# A nanobody against a TIGR02293 antitoxin, one candidate at a time

The starting design is a 113-residue nanobody (VHH) that sits across helices and loops in the C-terminal part of its target, a TIGR02293-family antitoxin from a toxin-antitoxin system. All structures and binding outcomes here come from prediction, and none has been measured.

Target sequence: MTTVSPAKIAAVMALTPLPRSFAELDDRVRGGLPKSALRASVEHVARTTEERRNLLFRIIPEATFKRRRDLLNPDESEKAERLARVFATAEYVWDSEADAREFLNIPHPLLDGRTPLDVSMTELGARRVEELLWKLFYGIPA

Starting nanobody: DVQLQASGGGSVQAGGSLRLSCVASQNISGIGFMGWYRQVPGSQRERVALILFDYPQYAGSVEGRFTISRDNAKNSIYLQMNNLKPEDSAVYYCRAQIGQTYWGQGTQVTVSS

Computed backbone of the complex, before any changes:
Amino acid sequence: MTTVSPAKIAAVMALTPLPRSFAELDDRVRGGLPKSALRASVEHVARTTEERRNLLFRIIPEATFKRRRDLLNPDESEKAERLARVFATAEYVWDSEADAREFLNIPHPLLDGRTPLDVSMTELGARRVEELLWKLFYGIPA
Amino acid sequence: DVQLQASGGGSVQAGGSLRLSCVASQNISGIGFMGWYRQVPGSQRERVALILFDYPQYAGSVEGRFTISRDNAKNSIYLQMNNLKPEDSAVYYCRAQIGQTYWGQGTQVTVSS
């Protein structure tokens, strides 16, 4: 399965230093990512400030997010990494941050009329979106 | 290596129509990602219209006025541009994604008031 590098995923989350491997990225996710990782990911994906807030609180309830001091828990961290991976993949395939954002926010018939962003809110949905992106990249029919 | 050749640009008065063509050097029937971008000097290229797995998508500014289509037998995509406005003036580029991005040479569209 083709995938973008762990450094590209981590860059979307504004993580420093960048991980050298997926094992390193996985260790950080399991240990808890900073709250800023989710904010950075949402900022790339959402088109407006209102959409950023709505997306952020779809992933983590507002009260829960406010109670987090510095780090997300592992489950929340996995959701942040998932969003970042989908965006990093879209950015790579479209070769444009703006086009990637547009793709993620426009409904598509192959996704049952849902936006790729909405579909990506589950693990299996994110895999469907990533598969679609790689088919676009390699010129493989749907 | 894919070569894309765009044509059909020109000058037209507002309200007029033009049809752009883009011919690919190889079979396009399996390509999931082709379309048109445009660029005004000093700005970034912007998406105009794309075909994603045979489904067209349009920029909001051209929806309802522009129609993208594909003719696999001629290895071509087209952009029918109706009710043209001065703000549609730009160099139009065709794009295909086949493992990497390929761009055609631009064709100038000029819409006068």

Numbering is sequential along each chain, with no antibody scheme. Target residues are always identified as such; the rest are the nanobody's.

F33 in CDR1 joins L50 and L52 in CDR2 around target W94, while F53 and Y55 cover a largely nonpolar patch around target L110. In CDR3, R95 forms a salt bridge with target D99, and Q97 and G99 meet target F137. From the framework, Y37 hydrogen-bonds to target D99 and R47 pairs with target E102. Each candidate is made from the current lead, initially this design.

## CDR3 and the surface around target W94

The first candidate is I98K, at a CDR3 isoleucine that only grazes target F137. The mutation is predicted to be harmless but no help, so the lead stays. The lysine makes equally little contact, which suggests a position peripheral enough to tolerate a charge.

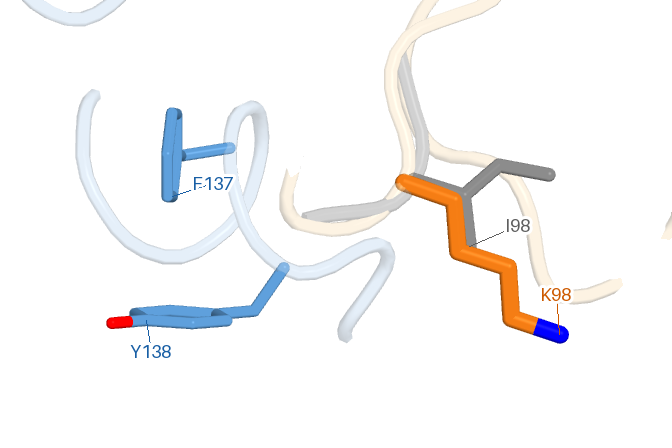
I98K beside target F137 and Y138, with the old side chain gray, the new one orange and target residues blue. Throughout, dashed lines are the polar contacts of just the one model drawn; a bond that most other predictions lack is treated as absent in the text.

L52R/F53T changes two CDR2 neighbors: L52 rests on target W94, and F53 lies among target L110, L132, K135, L136, P141 and A142. The modelled interface deteriorates severely, and the pair is dropped. The nanobody can no longer be placed reliably. Putting a charge and a small polar group on a greasy surface is the likely problem, though the two effects can't be separated.

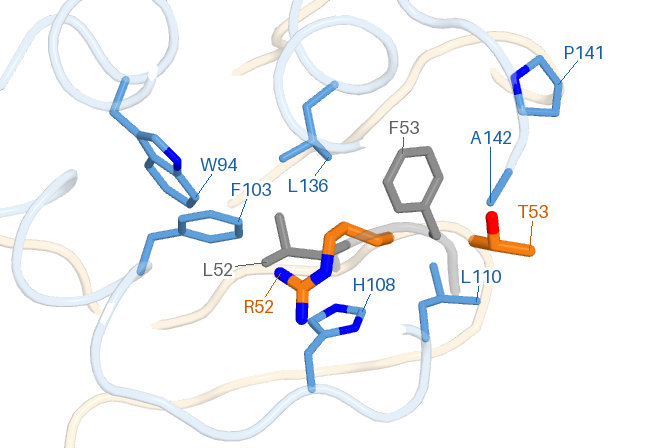
L52R/F53T overlaid on the lead's pose, near target W94, F103, L110 and L136.

F33R/L52S replaces two of the side chains that lean on target W94. By the model, this candidate is far less likely to bind, and it is discarded. No dependable binding geometry emerges, plausibly because the indole loses two hydrophobic partners at once.

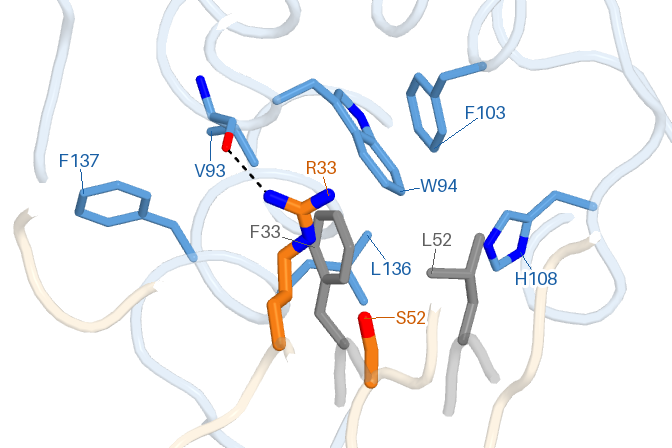
F33R/L52S with target V93, W94, F103 and L136.

In G99Y/T101H, the original glycine makes a backbone-to-backbone hydrogen bond with target F137, and the threonine just brushes target D95. The pair is predicted to be harmful and is not kept. Y99 retains the bond and adds packing on target Y138, while H101 bonds to the backbone of target V93 and W94 and lies against target W94 and D95. L52 also reaches target F103 and L136. These gains don't explain the result.

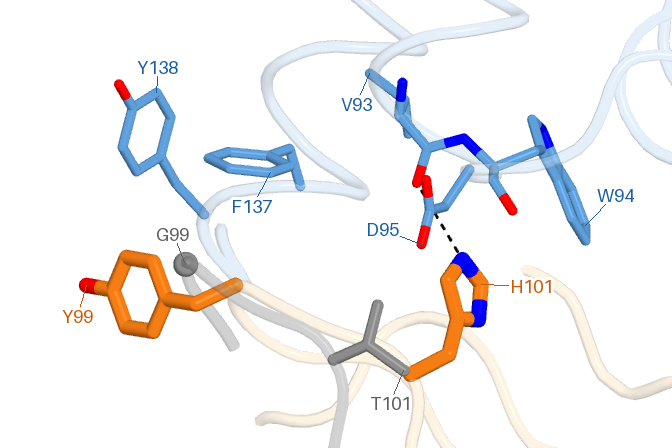
G99Y/T101H alongside target V93, W94, D95, F137 and Y138.

F33Y adds a hydroxyl to a CDR1 ring that sits against target W94. The modelled interface deteriorates, so the lead keeps phenylalanine. Tyrosine still contacts the tryptophan; perhaps its extra length or polarity is awkward in this nonpolar spot.

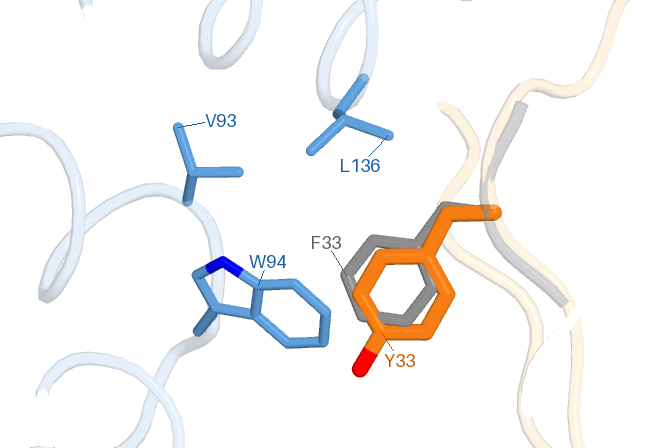
F33Y next to target V93, W94 and L136.

Y55W/G99F enlarges both the tyrosine lying on target P109 and L110 and the glycine bonded to target F137. The model makes this candidate less likely to bind, and it is set aside. W55 keeps the same partners, whereas F99 contacts target F137 and Y138 but lacks the backbone bond. That loss may contribute, although the Y99 candidate kept the bond and also suffered. A bulky residue at 99 is the common suspect, but it isn't tested alone.

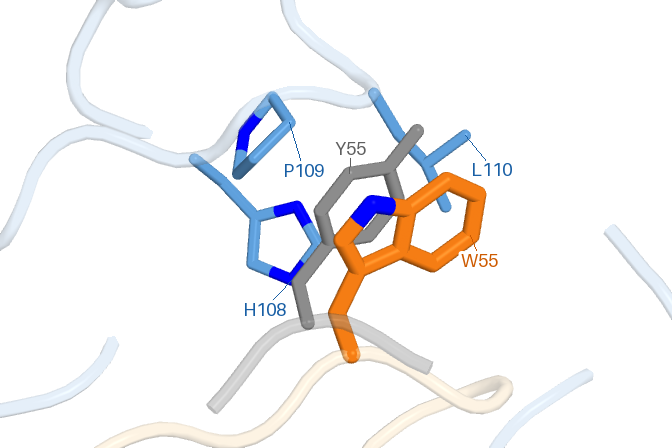
Y55W against target H108, P109 and L110.

L52N/R95S alters the leucine on target W94 and the arginine that bonds to that tryptophan's backbone while pairing with target D99. Together they are predicted to be very harmful, and neither is retained. The model finds no convincing placement, probably because a hydrophobic contact and a salt bridge disappear together.

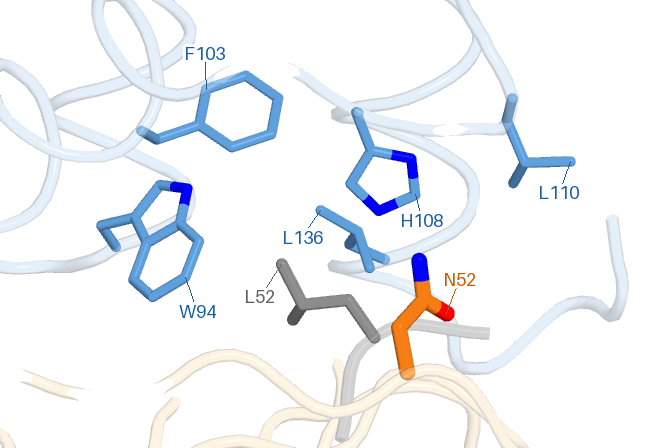
L52N overlaid on the lead's pose, among target W94, F103, H108, L110 and L136.

## CDR2 and its neighbors

L50M swaps a branched side chain touching target W94 for a longer, more flexible one. The modelled interface improves, and this becomes the current lead. M50 itself has no consistent target contact. Instead, L52 gains packing on target F103 and a hydrogen bond from its backbone to target H108, which Y55 now touches too. Y37 lets go of target D99, and Q97 of target F137. The benefit looks indirect, as though methionine lets CDR2 settle differently.

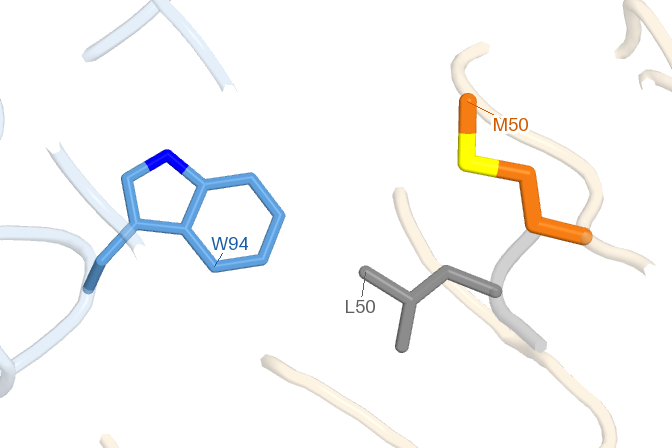
L50M beside target W94.

F33V puts a small branched residue in place of the ring on target W94. The mutation is predicted to be harmful and is left behind. V33 touches target W94 and L136, and Y37 regains its bond to target D99. However, L52 loses its hold on target H108, and F53 trades target L132 for target I140 and P141. The short valine may draw the nanobody into a position that suits CDR2 less well.

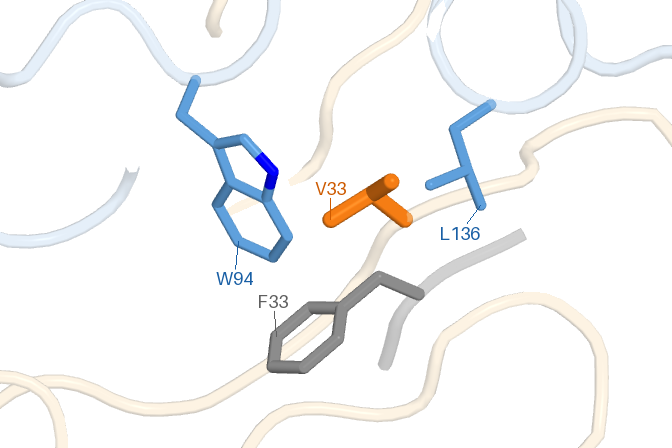
F33V with target W94 and L136.

Next comes L52S/Q97Y. In the current lead, L52 contacts target F103 and H108, while Q97 bonds to the backbone of target V93 and rests on target W94. Binding becomes much less likely, by the model, so the lead is unchanged. There is no trustworthy complex to inspect. Serine presumably can't replace leucine's nonpolar bulk, though the tyrosine could also crowd its site.

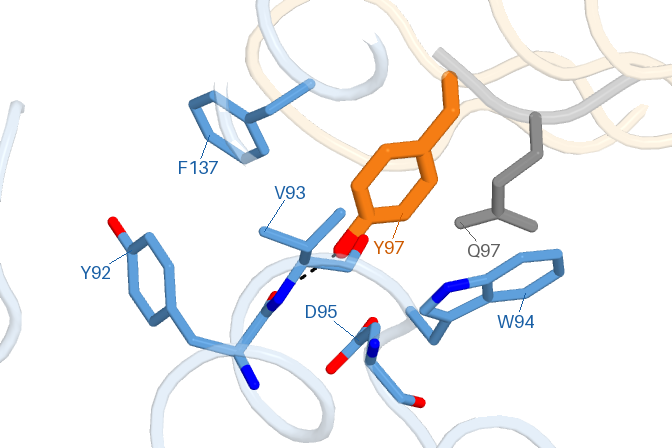
Q97Y near target V93, W94, D95 and F137.

G30L/L52A changes a CDR1 glycine that skims target G139 and I140, along with the leucine on target F103 and H108. The modelled interface deteriorates sharply, and the candidate is dropped. Its placement is too uncertain to read contacts from. Since alanine is nonpolar, size may matter at 52 as well, but G30L could share the blame.

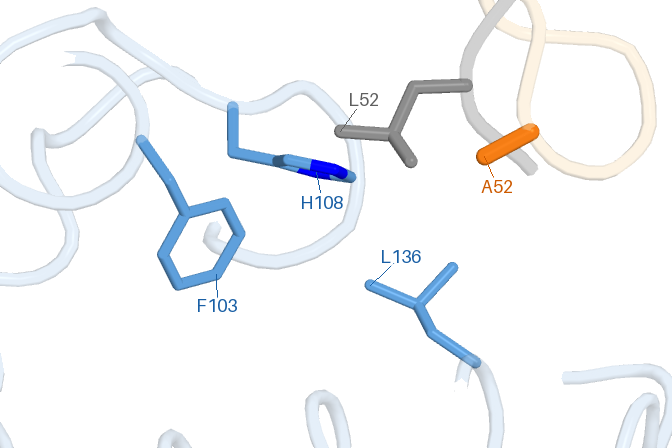
L52A facing target F103, H108 and L136.

R95S, now by itself, replaces the arginine paired with target D99. It is predicted to be very harmful, and R95 stays. This single mutation leaves the model without a reliable docking arrangement, which suggests that the arginine and its salt bridge anchor the interface.

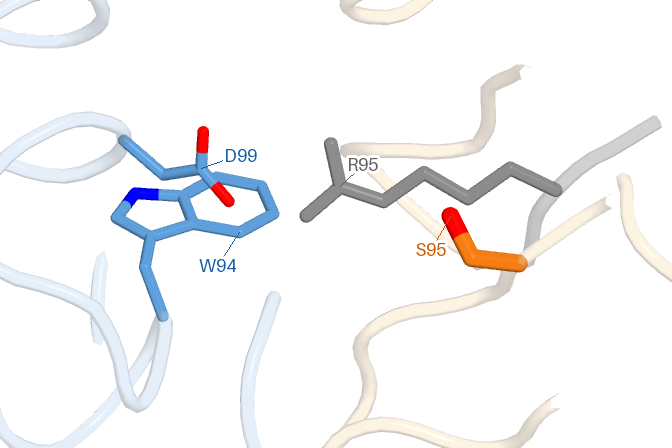
R95S beside target W94 and D99.

Q57S shortens a CDR2 glutamine that hydrogen-bonds to the backbone of target P107. The modelled interface fares about the same, and the lead keeps Q57. Serine makes no lasting target contact, so the original bond is probably worth little, as is common where water can substitute.

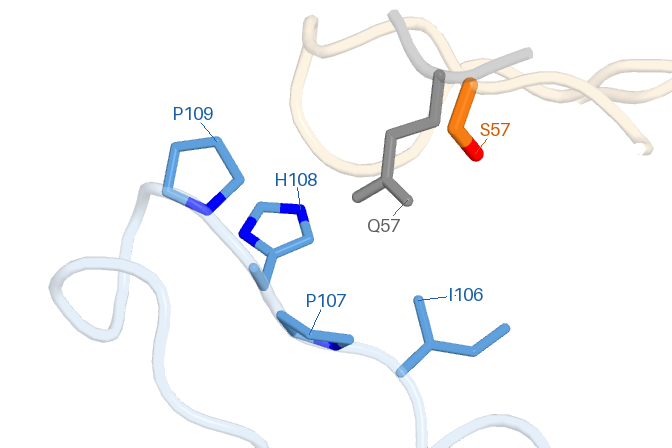
Q57S along target I106, P107, H108 and P109.

F53L/Q97K changes the ring lying among target L110, L132, K135, L136 and A142, plus the glutamine at target V93 and W94. This candidate is far less likely to bind, by the model, and is not carried forward. L53 keeps most partners, exchanging target A142 for target I140, and K97 preserves the backbone bond. L52 loses target F103 and I98 loses target G139, while G30 and Q57 gain hydrogen bonds. Such modest shifts hardly explain so large a drop. Leucine may fill the site less fully, or the lysine's charge may be poorly accommodated.

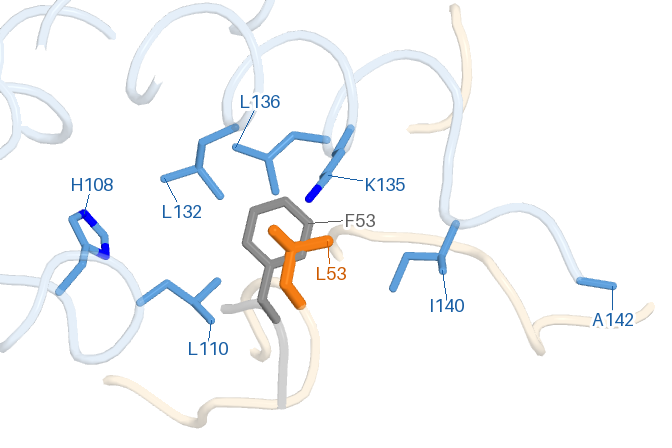
F53L among target L110, L132, K135, L136, I140 and A142.

## CDR1 and the target's loops

G32N adds a side chain where CDR1 only just reaches target L136. The mutation is predicted to be helpful and joins L50M in the current lead. N32 packs against target L136 and hydrogen-bonds to the backbone of target K135 and I140. A helix gives way to a loop here, and such junctions often expose backbone groups that a short amide can satisfy, which likely accounts for the gain.

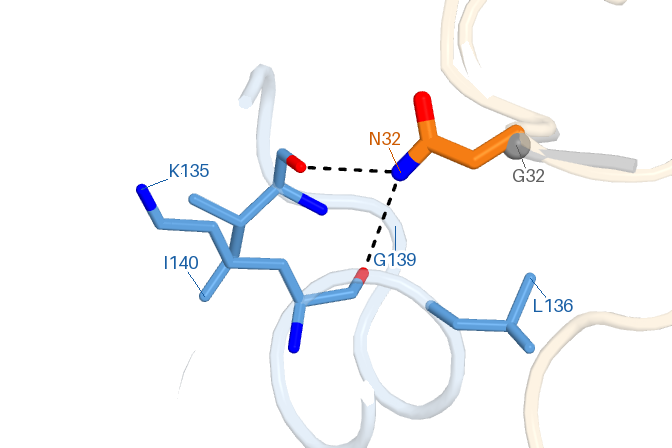
G32N with target K135, L136, G139 and I140.

Y55R replaces the ring spread over target H108, P109 and L110. The modelled interface deteriorates badly, so the tyrosine remains. R55 holds only target P109, L52 loses target H108, and R95 loses its salt bridge to target D99. Extra packing by N32 and F33 doesn't compensate. A flat ring on this loop seems to help position the whole nanobody in a way a flexible, charged chain can't.

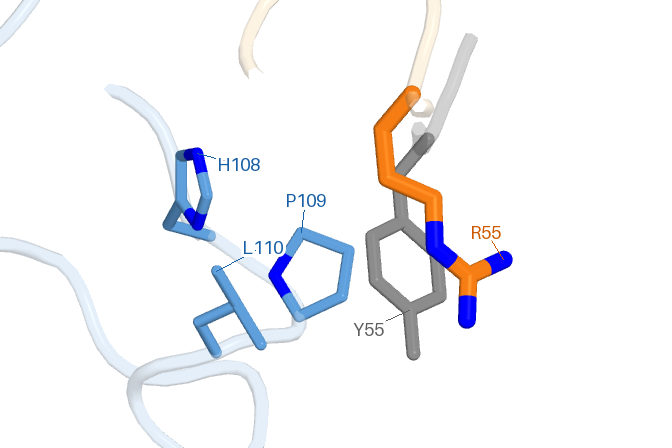
Y55R over target H108, P109 and L110.

G30D/F33L changes the glycine at the fringe of target G139 and the phenylalanine on target W94. By the model, this candidate is more likely to bind, and it becomes the current lead. L33 contacts both target W94 and L136, while D30 stays marginal. N32 gains target G139 and Y37 recovers target D99, although L52 loses its backbone bond and Q97 and I98 shed some packing. Valine at 33 touched the same two residues and did worse, so leucine's longer reach may matter. Neither mutation is tested alone, however, so the credit belongs to the pair.

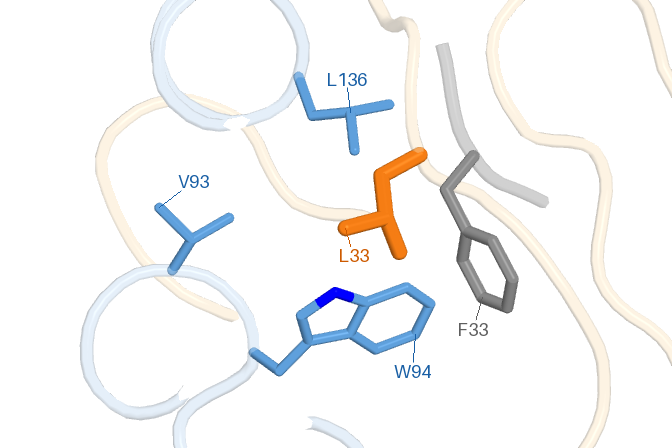
F33L against target V93, W94 and L136.

## The whole interface

The best design overall carries G30D/G32N/F33L/L50M. Its interface is modelled with confidence, and it is predicted to be far more likely to bind than the start. Here M50 does touch target W94, and L52 spans target W94, F103, H108 and L136.

Final nanobody: DVQLQASGGGSVQAGGSLRLSCVASQNISDINLMGWYRQVPGSQRERVAMILFDYPQYAGSVEGRFTISRDNAKNSIYLQMNNLKPEDSAVYYCRAQIGQTYWGQGTQVTVSS

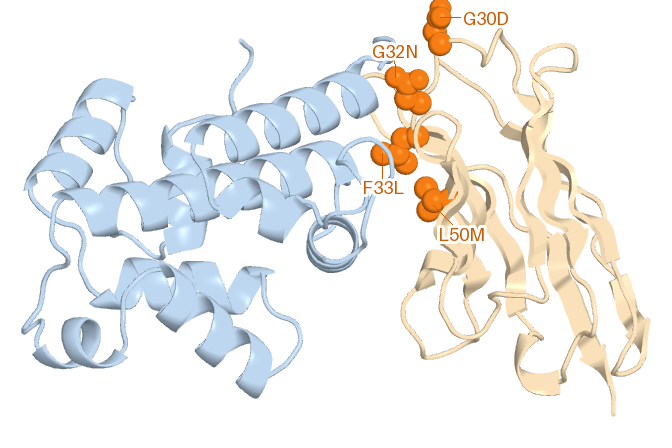
The final complex, with the target pale blue, the nanobody pale orange and side chains that differ from the start as orange spheres.

Against this target, the predictions favor a hydrophobic center held by a few well-placed polar groups. The clearest single-mutation evidence supports arginine at binder position 95 opposite target D99, tyrosine at 55 on the target's H108–L110 loop, asparagine at 32 for the backbone of target K135 and I140, and methionine at 50. Paired mutations also point to keeping leucine at 52 and phenylalanine at 53. Position 33 appears to suit a sizeable, purely nonpolar side chain: phenylalanine, or leucine in the company of D30. Positions 57 and 98 tolerate the substitutions tried.

The predictions disfavor losing R95, putting arginine at 55, and placing valine or tyrosine at 33. With less certainty, they also disfavor small, polar or charged residues at 52 and bulky aromatics at 99, even when those rings add contacts.